Tuning an antibody against an FHA domain protein

The target, an FHA domain protein from Streptosporangiales: MNEVGRGGARWRAIVGADPAYYQYMVDQGMLDPERIVFPVGLRRRGVPLEGERVRVGRGNRARGLVPEIDLGGTGGDPAVSQIHAVLLARPGGTWVLIDPGSTNGTTINGTADPIGRDVAVPLNDGDRIYLGAWTVIILQKGWSR

The starting antibody Fv: VH: QVQLVQSGAEVKKPGSSVKVSCKASGYNVDFHGIHWVRQAPGQGLEWMGWILIGYGYKQYNEKFKGRVTITADKSTSTAYMELSSLRSEDTAVYYCARRNLGLDYWGQGTTVTVSS VL: DIQMTQSPSSLSASVGDRVTITCKASQNINKYLAWYQQKPGKAPKSLISSATRLQSGVPSRFSGSGSGTDFTLTISSLQPEDFATYFCQQDSSRQRTFGQGTKVEIK

Predicted structure:
């Protein structure tokens, strides 16, 4: 059997809703739970990380802006910026995270402080990115399809 | 030990272009954006855009769309800002600055004078 | 674009005075506001990030407060080296903007 990663390791983003993160945001007074309701039953989805740049955000459909990781539309996260975060490919097949100026900030792995703006943060397999009112993105290194 | 060293002062005629350099040292340029900020004589600060040198990822102030080009040379850890179709109101000091939590290190500034 | 309005445009103060400068954003910017100090002929210097976080090497007489739209920079006891122009900047959006500046002059 060929080794894991034959034909090169591939990454994907597992996008979902995290109830602990949502509750934390409510507890910190950062969202109104009567306005922004947790999306019970929202299923996780996998998005392959392809190319050199992957945008994450709510987008702007009227202007034709559709991020590669689309957090807008029906069932979307209303506390996510149009372009909230960007994933950039490194040489060697790993990824970095940039917050290019989101309204509400971006955190990783349960840390309280948001990542810096316009600063590249290296990502590892299993890292969790939190943004918006309830969104988690889990990085997964694995087989490409 | 973080240093941002900019190219020297320039005098330009209207309609021409200027390209200002910003050489970064003392930190890993892959991880911090370089911002461009200008200041006309007696005026406040105006943000122009930024670039992440290691990746070429950049954003511009929409006011300058079509006239500003921000680039980088990874091998020399240098960012560049080029402003075209110069006008007298582009006379200013042009700064580069490193992004961390805020703009924590600034270049010395490059004076650009646009006159006939 | 998010407009940042500083008040006052200038002020005169004496060494030892408490100085307060305000910055008002045209929309909610959370805590994504920085303060900078600039002396004549010099590049700006970072004082405060994220509305309240004092930058390394900045004296403790400087403090920042506020969130949302209303922000304040306070110098608790003005020193001779504090006569300068002060700017706020928001980075809550991709289109960053500065306030117009506040000049602090010797009385």
């Amino acid at each position: 059997m060929n080794e894991v990663g034959r034909g090169g390791a591939r990454w994907r983003a597992i996008v979902g809703a995290d109830p602990a993160y949502y509750q934390y945001m409510v507890d910190q007074g950062m969202l109104d739970p009567e306005r922004i309701v947790f999306p019970v039953g929202l299923r996780r989805r996998g998005v392959p990380l392809e190319g050199e740049r992957v945008r994450v955000g709510r987008g702007n459909r009227a202007r034709g802006l559709v991020p590669e990781i689309d957090l807008g539309g029906t069932g979307g996260d209303p506390a996510v910026s149009q372009i909230h975060a960007v994933l950039l490919a490194r040489p060697g097949g790993t990824w970095v995270l940039i917050d290019p100026g989101s309204t509400n900030g971006t955190t990783i792995n349960g840390t309280a402080d948001p990542i810096g703006r316009d600063v590249a943060v290296p990502l590892n397999d299993g890292d969790r990115i939190y943004l918006g009112a309830w969104t988690v993105i889990i990085l997964q290194k694995g087989w490409s399809r | 030990q973080v240093q941002l060293v900019q190219s020297g002062a320039e005098v330009k005629k209207p309609g021409s272009s200027v390209k200002v350099s910003c050489k970064a040292s003392g930190y890993n340029v892959d991880f911090h954006g370089i911002h461009w900020v200008r200041q006309a004589p007696g005026q406040g600060l105006e943000w122009m855009g930024w670039i992440l040198i290691g990746y070429g990822y950049k954003q511009y102030n929409e006011k300058f769309k079509g006239r500003v080009t921000i680039t980088a040379d990874k091998s020399t850890s240098t960012a560049y800002m080029e402003l075209s179709s110069l006008r007298s109101e582009d006379t200013a000091v042009y700064y580069c600055a490193r992004r961390n939590l805020g703009l924590d290190y600034w270049g010395q500034g490059t004076t650009v004078t646009v006159s006939s | 674009d998010i407009q940042m309005t500083q008040s006052p445009s200038s002020l005169s103060a004496s060494v030892g005075d408490r100085v307060t400068i305000t910055c008002k954003a045209s929309q909610n910017i959370n805590k994504y506001l920085a303060w900078y100090q600039q002396k004549p002929g010099k590049a700006p210097k970072s004082l405060i990030s994220s509305a309240t976080r004092l930058q390394s090497g900045v004296p403790s007489r400087f403090s920042g407060s506020g969130s949302g739209t209303d922000f304040t920079l306070t110098i608790s006891s003005l020193q001779p080296e504090d006569f300068a122009t002060y700017f706020c900047q928001q980075d809550s959006s991709r289109q960053r903007t500065f306030g117009q500046g506040t000049k602090v002059e010797i009385k």

The site combines a patch of strands (Arg53, Val86, Leu88, Arg90, Val96 and Ile98) with loops that include Ile83, Pro100 to Gly105, and Arg117 to Ala120. Heavy-chain CDR-H2 lies against the strands, the light chain meets the loops, and both chains converge on Asp118.

Antibody residues carry the prefix H: or L: for the heavy or light chain, and target residues have none. Numbering runs sequentially along each chain and follows no antibody scheme. All structures here are computed, and every statement about binding is a prediction drawn from a modeled interface, not a measurement. Each step modifies the baseline, the best design so far, and is compared with it.

Step 1. H:Tyr55→Ala is predicted to bind much more weakly. In the baseline, this CDR-H2 tyrosine rests on Leu88, Arg90 and Val96 and hydrogen-bonds to Arg90. The variant has no reliable pose, probably because a methyl group cannot cover the strand surface that the ring spans. The baseline stays.

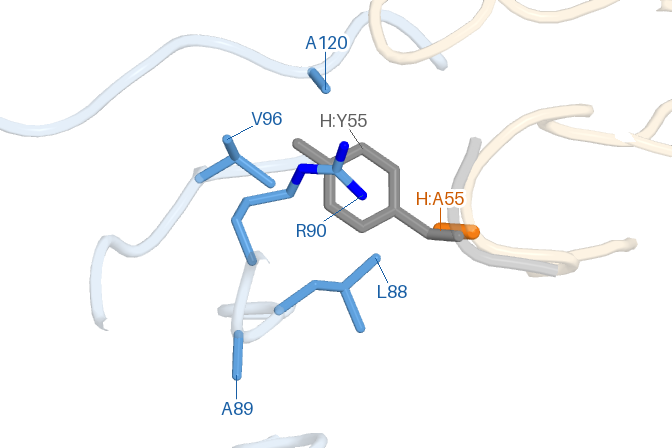
H:Tyr55→Ala near Leu88, Arg90 and Val96, with the old side chain in gray, the new one in orange and target residues in blue. Throughout, dashed lines are the polar contacts of just the one model drawn; the text follows the consensus of the predictions, so the two can differ.

Step 2. With L:Ser92→Asn, predicted binding is far weaker, and the change is dropped. This CDR-L3 serine forms a backbone-to-backbone hydrogen bond with Thr103. Asparagine could make that bond in principle, yet no convincing complex emerges. Its larger side chain may not fit where the two loops approach so closely.

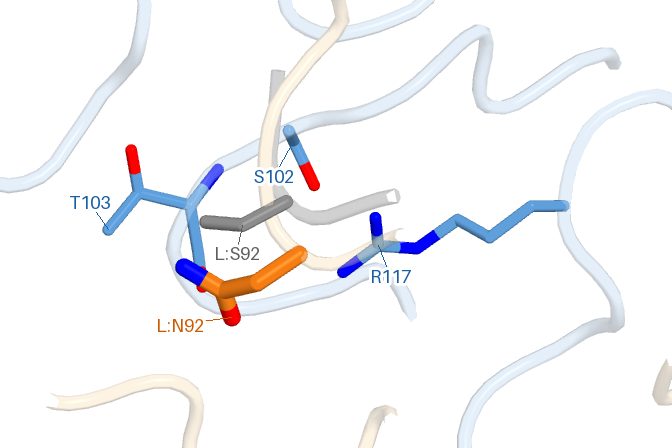
L:Ser92→Asn alongside Ser102, Thr103 and Arg117.

Step 3. The combination H:His32→Leu/H:Tyr57→Ile/H:Arg99→Leu is predicted to bind much more weakly and is set aside. H:His32 only grazes Asp118 and Val119, while H:Tyr57 lies against Arg53, Val86 and Leu88. H:Arg99 contacts Arg117 and forms a salt bridge with Asp118. All three become aliphatic and the pose turns uncertain, so this step cannot show which change is responsible.

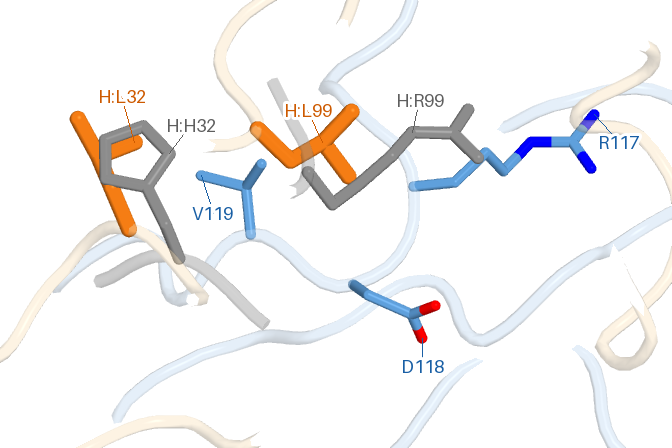
H:Arg99→Leu and H:His32→Leu near Arg117, Asp118 and Val119.

Step 4. H:Phe31→Glu/L:Ser92→His/L:Arg96→Tyr is also expected to bind far more weakly. In the baseline, H:Phe31 sits against Ala120 and Pro122, and L:Ser92 pairs with the Thr103 backbone. L:Arg96 both hydrogen-bonds to the Pro100 backbone and forms a salt bridge with Asp118. Tyrosine cannot supply that positive charge, but with three changes and no dependable pose, the cause remains open. None is kept.

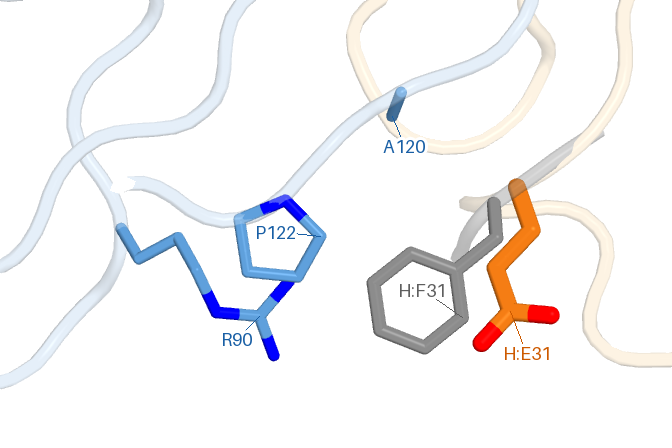
H:Phe31→Glu with Arg90, Ala120 and Pro122.

Step 5. H:Trp50→Phe gives a design predicted to bind much more weakly. The CDR-H2 tryptophan presses against both Pro100 and Asp118, spanning two target loops. Phenylalanine is still aromatic, but the variant cannot be placed with confidence, which suggests that a single ring is too small for the job. Tryptophan remains.

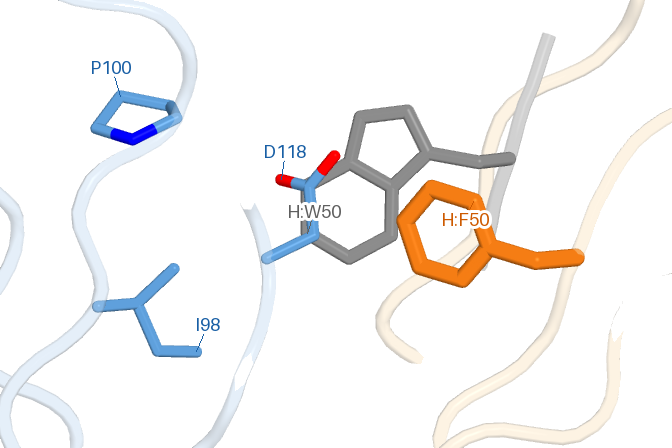
H:Trp50→Phe beside Ile98, Pro100 and Asp118.

Step 6. Taken alone, H:Tyr57→Ile is predicted to bind far more weakly and is rejected. The tyrosine covers Arg53, Val86 and Leu88, and no trustworthy pose is found without it. A flat ring probably suits this mix of arginine and aliphatic side chains better than a short, branched group does. This change could by itself account for step 3, which leaves the other two changes there unjudged.

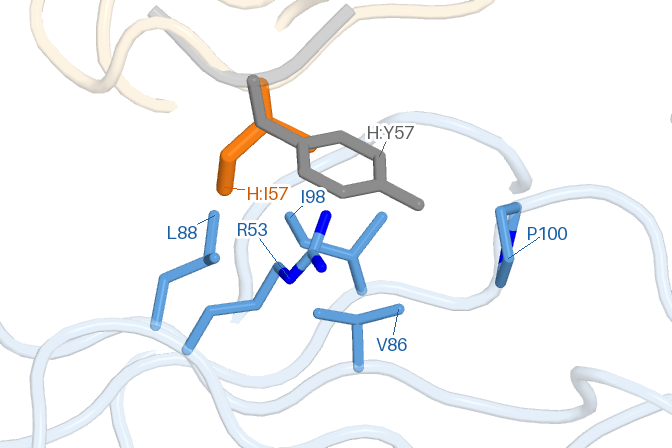
H:Tyr57→Ile laid onto the earlier design's pose, with Arg53, Val86 and Leu88.

Step 7. For H:Tyr55→Asn, the prediction is much weaker binding, so the baseline holds. Asparagine can form hydrogen bonds, but it offers little surface to Leu88, Val96 or the stalk of Arg90, and the complex is again unresolved. Together with step 1, this suggests that the position needs the ring's reach and hydrophobic face.

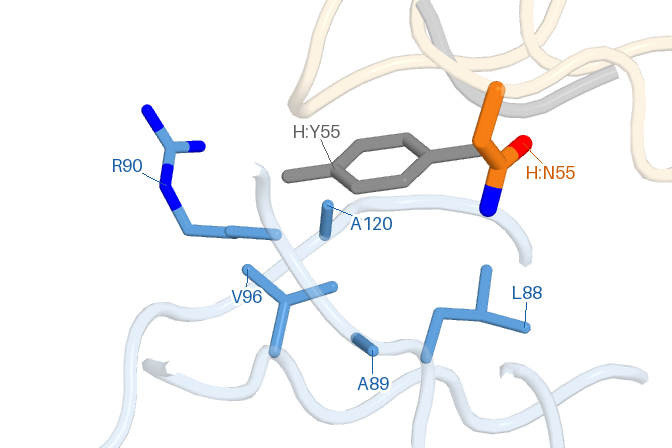
H:Tyr55→Asn laid onto the earlier design's pose, near Leu88, Arg90 and Val96.

Step 8. L:Arg53→Lys is predicted to bind more tightly and becomes the baseline. This CDR-L2 position sits at the rim of the interface, where arginine and lysine alike only brush Asp113. The positive charge is preserved and no new interaction appears, so the contacts do not explain the gain.

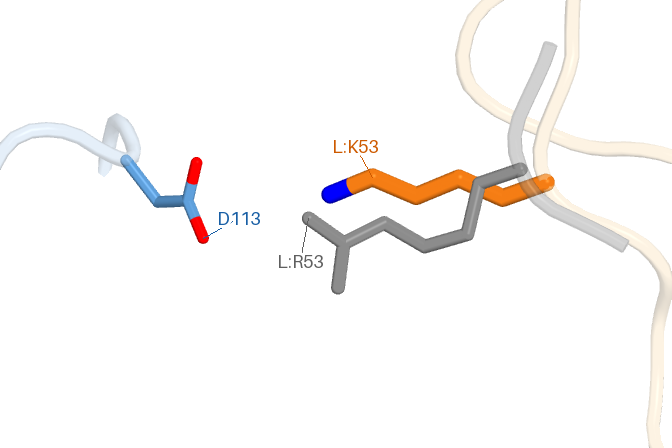
L:Arg53→Lys next to Asp113.

Step 9. H:Phe31→Glu yields a design expected to bind more tightly, and it is carried forward. The CDR-H1 residue gives up its packing against Ala120 and Pro122 but keeps its backbone-to-backbone hydrogen bond with Ala120. Evidently the ring is dispensable. A negative charge may suit the neighborhood of Arg90, although no salt bridge from the glutamate is seen. The loss in step 4 now seems more likely to stem from its light-chain changes.

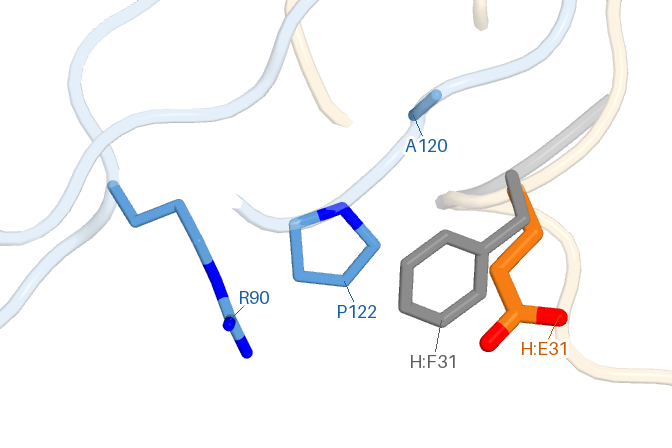
H:Phe31→Glu near Arg90, Ala120 and Pro122.

Step 10. L:Asp91→Gln is predicted to bind much more weakly and is discarded. The backbone of this CDR-L3 residue hydrogen-bonds to Arg117 both before and after, but nearby L:Arg94 loses its packing against Pro100. Glutamine removes a negative charge beside Arg117 and adds length, which may weaken the attraction or shift the loop. A surviving hydrogen bond does not make a change harmless.

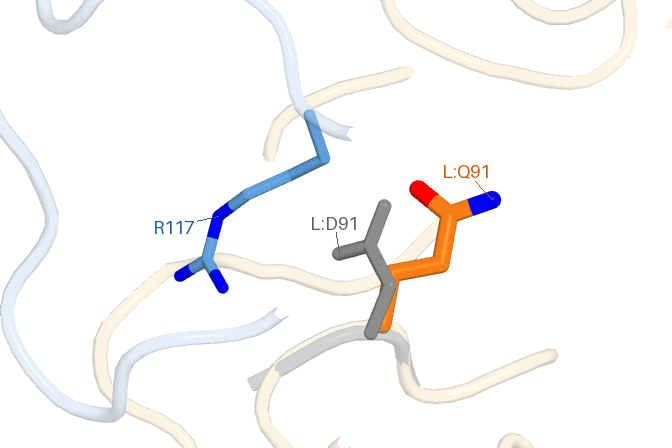
L:Asp91→Gln beside Arg117.

Step 11. Predicted binding is far weaker for H:Gly33→Arg/H:Tyr55→Lys/L:Asp91→Gly, and no credible pose is found. H:Gly33 pairs backbone to backbone with Asp118, an approach that may leave no room for arginine. Lysine replaces the ring lying on Leu88, Arg90 and Val96, and glycine removes the acid at the position bonded to Arg117. Any of these could be costly, and the baseline is unchanged.

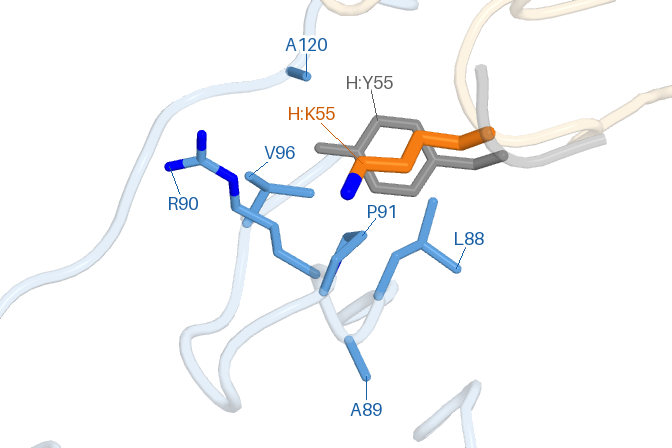
H:Tyr55→Lys laid onto the earlier design's pose, with Leu88, Arg90 and Val96.

Step 12. H:Trp50→Met is expected to bind much more weakly and is not retained. Methionine is hydrophobic and flexible, but it lacks the broad face that tryptophan presents to Pro100 and Asp118. As with phenylalanine, the model settles on no firm pose. Both results point to a need for the size and shape of the indole ring.

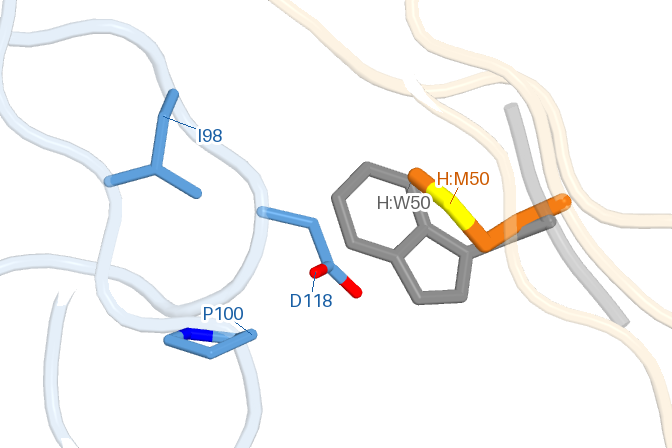
H:Trp50→Met beside Ile98, Pro100 and Asp118.

Step 13. H:Tyr55→Phe/L:Ser92→His/L:Arg94→Ser is predicted to bind far more weakly, so all three changes are dropped. Phenylalanine keeps the packing on Leu88, Arg90 and Val96, and H:Asp30 gains a salt bridge with Arg90. L:His92 leans on Thr103 and hydrogen-bonds to its backbone, but the backbone-to-backbone pairing is gone. Where L:Arg94 lay against Ile83 and Pro100, serine only skims Pro100 and Gly101. The CDR-L3 losses are the likelier cause, though no change is isolated.

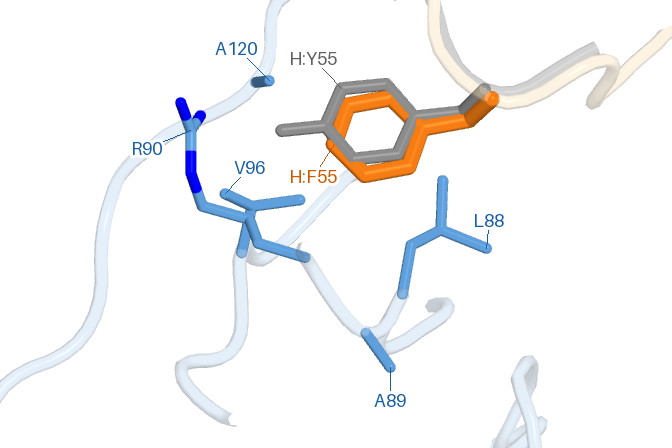
H:Tyr55→Phe with Leu88, Arg90 and Val96.

Step 14. With H:Leu52→Met/L:Tyr32→Leu/L:Ser93→Leu, predicted binding is again much weaker, and the baseline stands. Methionine keeps the contact with Ile98 and adds Val119 and Ala120, while L:Leu93 makes only glancing contact with Gly101 and Ser102. In CDR-L1, L:Tyr32 lies against Gly105 and Arg117 and hydrogen-bonds to the latter; leucine rests on Thr103 and Arg117 but cannot make that bond. L:Asp91 also loses its bond to Arg117, and L:Arg94 comes away from Ile83 and Pro100. The extra heavy-chain packing apparently cannot offset a loosened light chain.

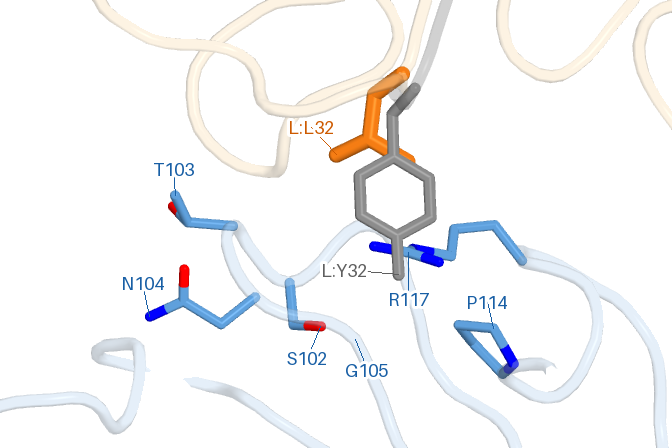
L:Tyr32→Leu among Thr103, Asn104, Gly105 and Arg117.

Step 15. L:Arg96→His is predicted to bind much more weakly and is abandoned. The CDR-L3 arginine links two target loops through its hydrogen bond to the Pro100 backbone and its salt bridge with Asp118. Histidine is shorter and mostly uncharged at neutral pH, so it probably cannot do both, and the pose becomes unreliable. The tyrosine placed here in step 4 may have had a similar shortcoming.

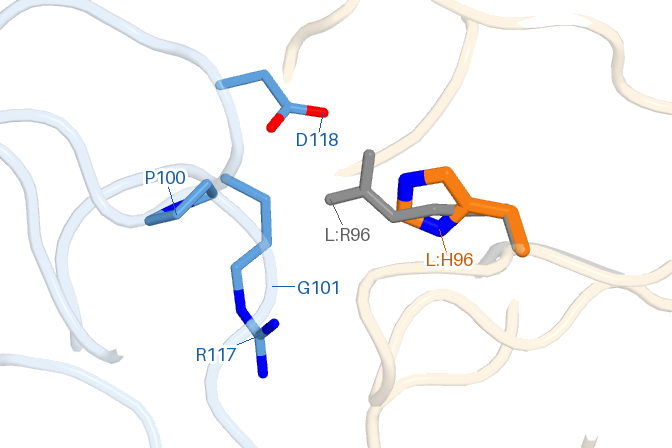
L:Arg96→His near Pro100, Gly101, Arg117 and Asp118.

Step 16. The CDR-H3 variant H:Arg99→Ala/H:Asn100→Gly/H:Leu101→Asn is predicted to bind more tightly and takes over as the baseline. H:Ala99 still touches Asp118 but gives up the salt bridge and the packing on Arg117. H:Gly100 only brushes Val119, where asparagine also grazed Arg117, and H:101 has no lasting target contact in either form. Elsewhere, L:Ser92 gains a second hydrogen bond to Thr103. Smaller side chains may let the interface settle, or removing a positive charge beside Arg117 may help, but the three changes share the credit. Unlike the salt bridge from L:Arg96, this one appears expendable.

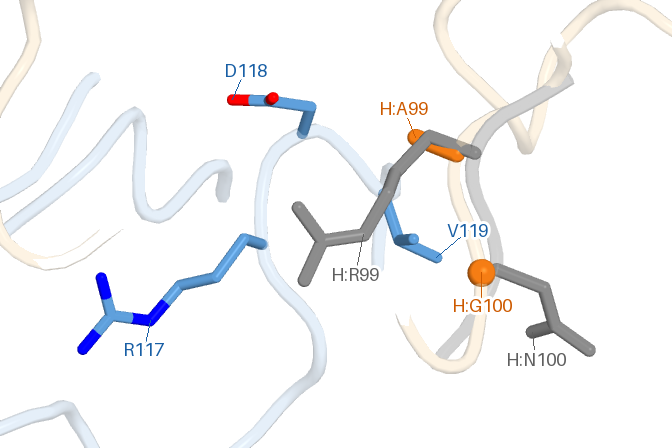
H:Arg99→Ala and H:Asn100→Gly near Arg117, Asp118 and Val119.

Step 17. H:Tyr55→Lys/H:Tyr57→Val/H:Gly100→Ala is expected to bind far more weakly and is not adopted. Both rings that cover the strands, across Arg53, Val86, Leu88, Arg90 and Val96, are removed, and no well-defined complex results. H:Gly100 has only a slight contact with Val119. Given steps 1, 6 and 7, the lost tyrosines are the probable cause, although the alanine is not tested separately.

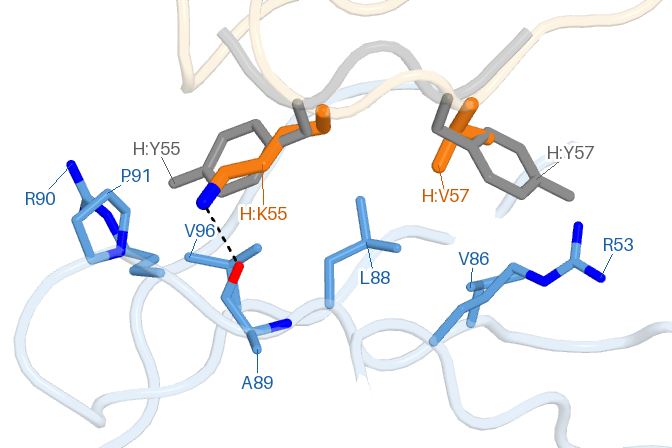
H:Tyr55→Lys and H:Tyr57→Val with Arg53, Val86, Leu88, Arg90 and Val96.

The best design is the one from step 16, which carries L:Arg53→Lys, H:Phe31→Glu and H:Arg99→Ala/H:Asn100→Gly/H:Leu101→Asn. It is predicted to bind much more tightly than the starting antibody, and its interface is modeled with confidence.

The final sequence: VH: QVQLVQSGAEVKKPGSSVKVSCKASGYNVDEHGIHWVRQAPGQGLEWMGWILIGYGYKQYNEKFKGRVTITADKSTSTAYMELSSLRSEDTAVYYCARAGNGLDYWGQGTTVTVSS VL: DIQMTQSPSSLSASVGDRVTITCKASQNINKYLAWYQQKPGKAPKSLISSATKLQSGVPSRFSGSGSGTDFTLTISSLQPEDFATYFCQQDSSRQRTFGQGTKVEIK

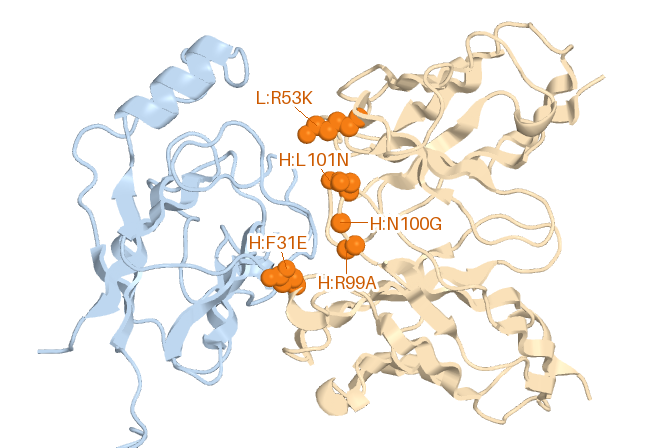
The whole final complex, with the target in pale blue, the antibody in pale orange and side chains that differ from the start as orange spheres.

Against this target, the predictions favor large aromatic side chains in CDR-H2: tyrosines at H:55 and H:57 over the strands, and tryptophan at H:50 across Pro100 and Asp118. On the loops, they favor a long, positive arginine at L:96 for Asp118, an aspartate at L:91 beside Arg117, and a small serine at L:92 against Thr103. L:Tyr32, L:Arg94 and H:Gly33 also look worth keeping, though they are changed only in combinations. H:His35 bonds to Asp118 in the first and final designs and is untested.

The predicted gains come from the rim and from CDR-H3: lysine at L:53, glutamate at H:31 with its backbone bond to Ala120 intact, and the compact Ala-Gly-Asn stretch at H:99 to H:101. The changes to avoid are those that shrink the CDR-H2 rings, remove the charge at L:91 or L:96, or crowd the close approach of CDR-L3 to Thr103.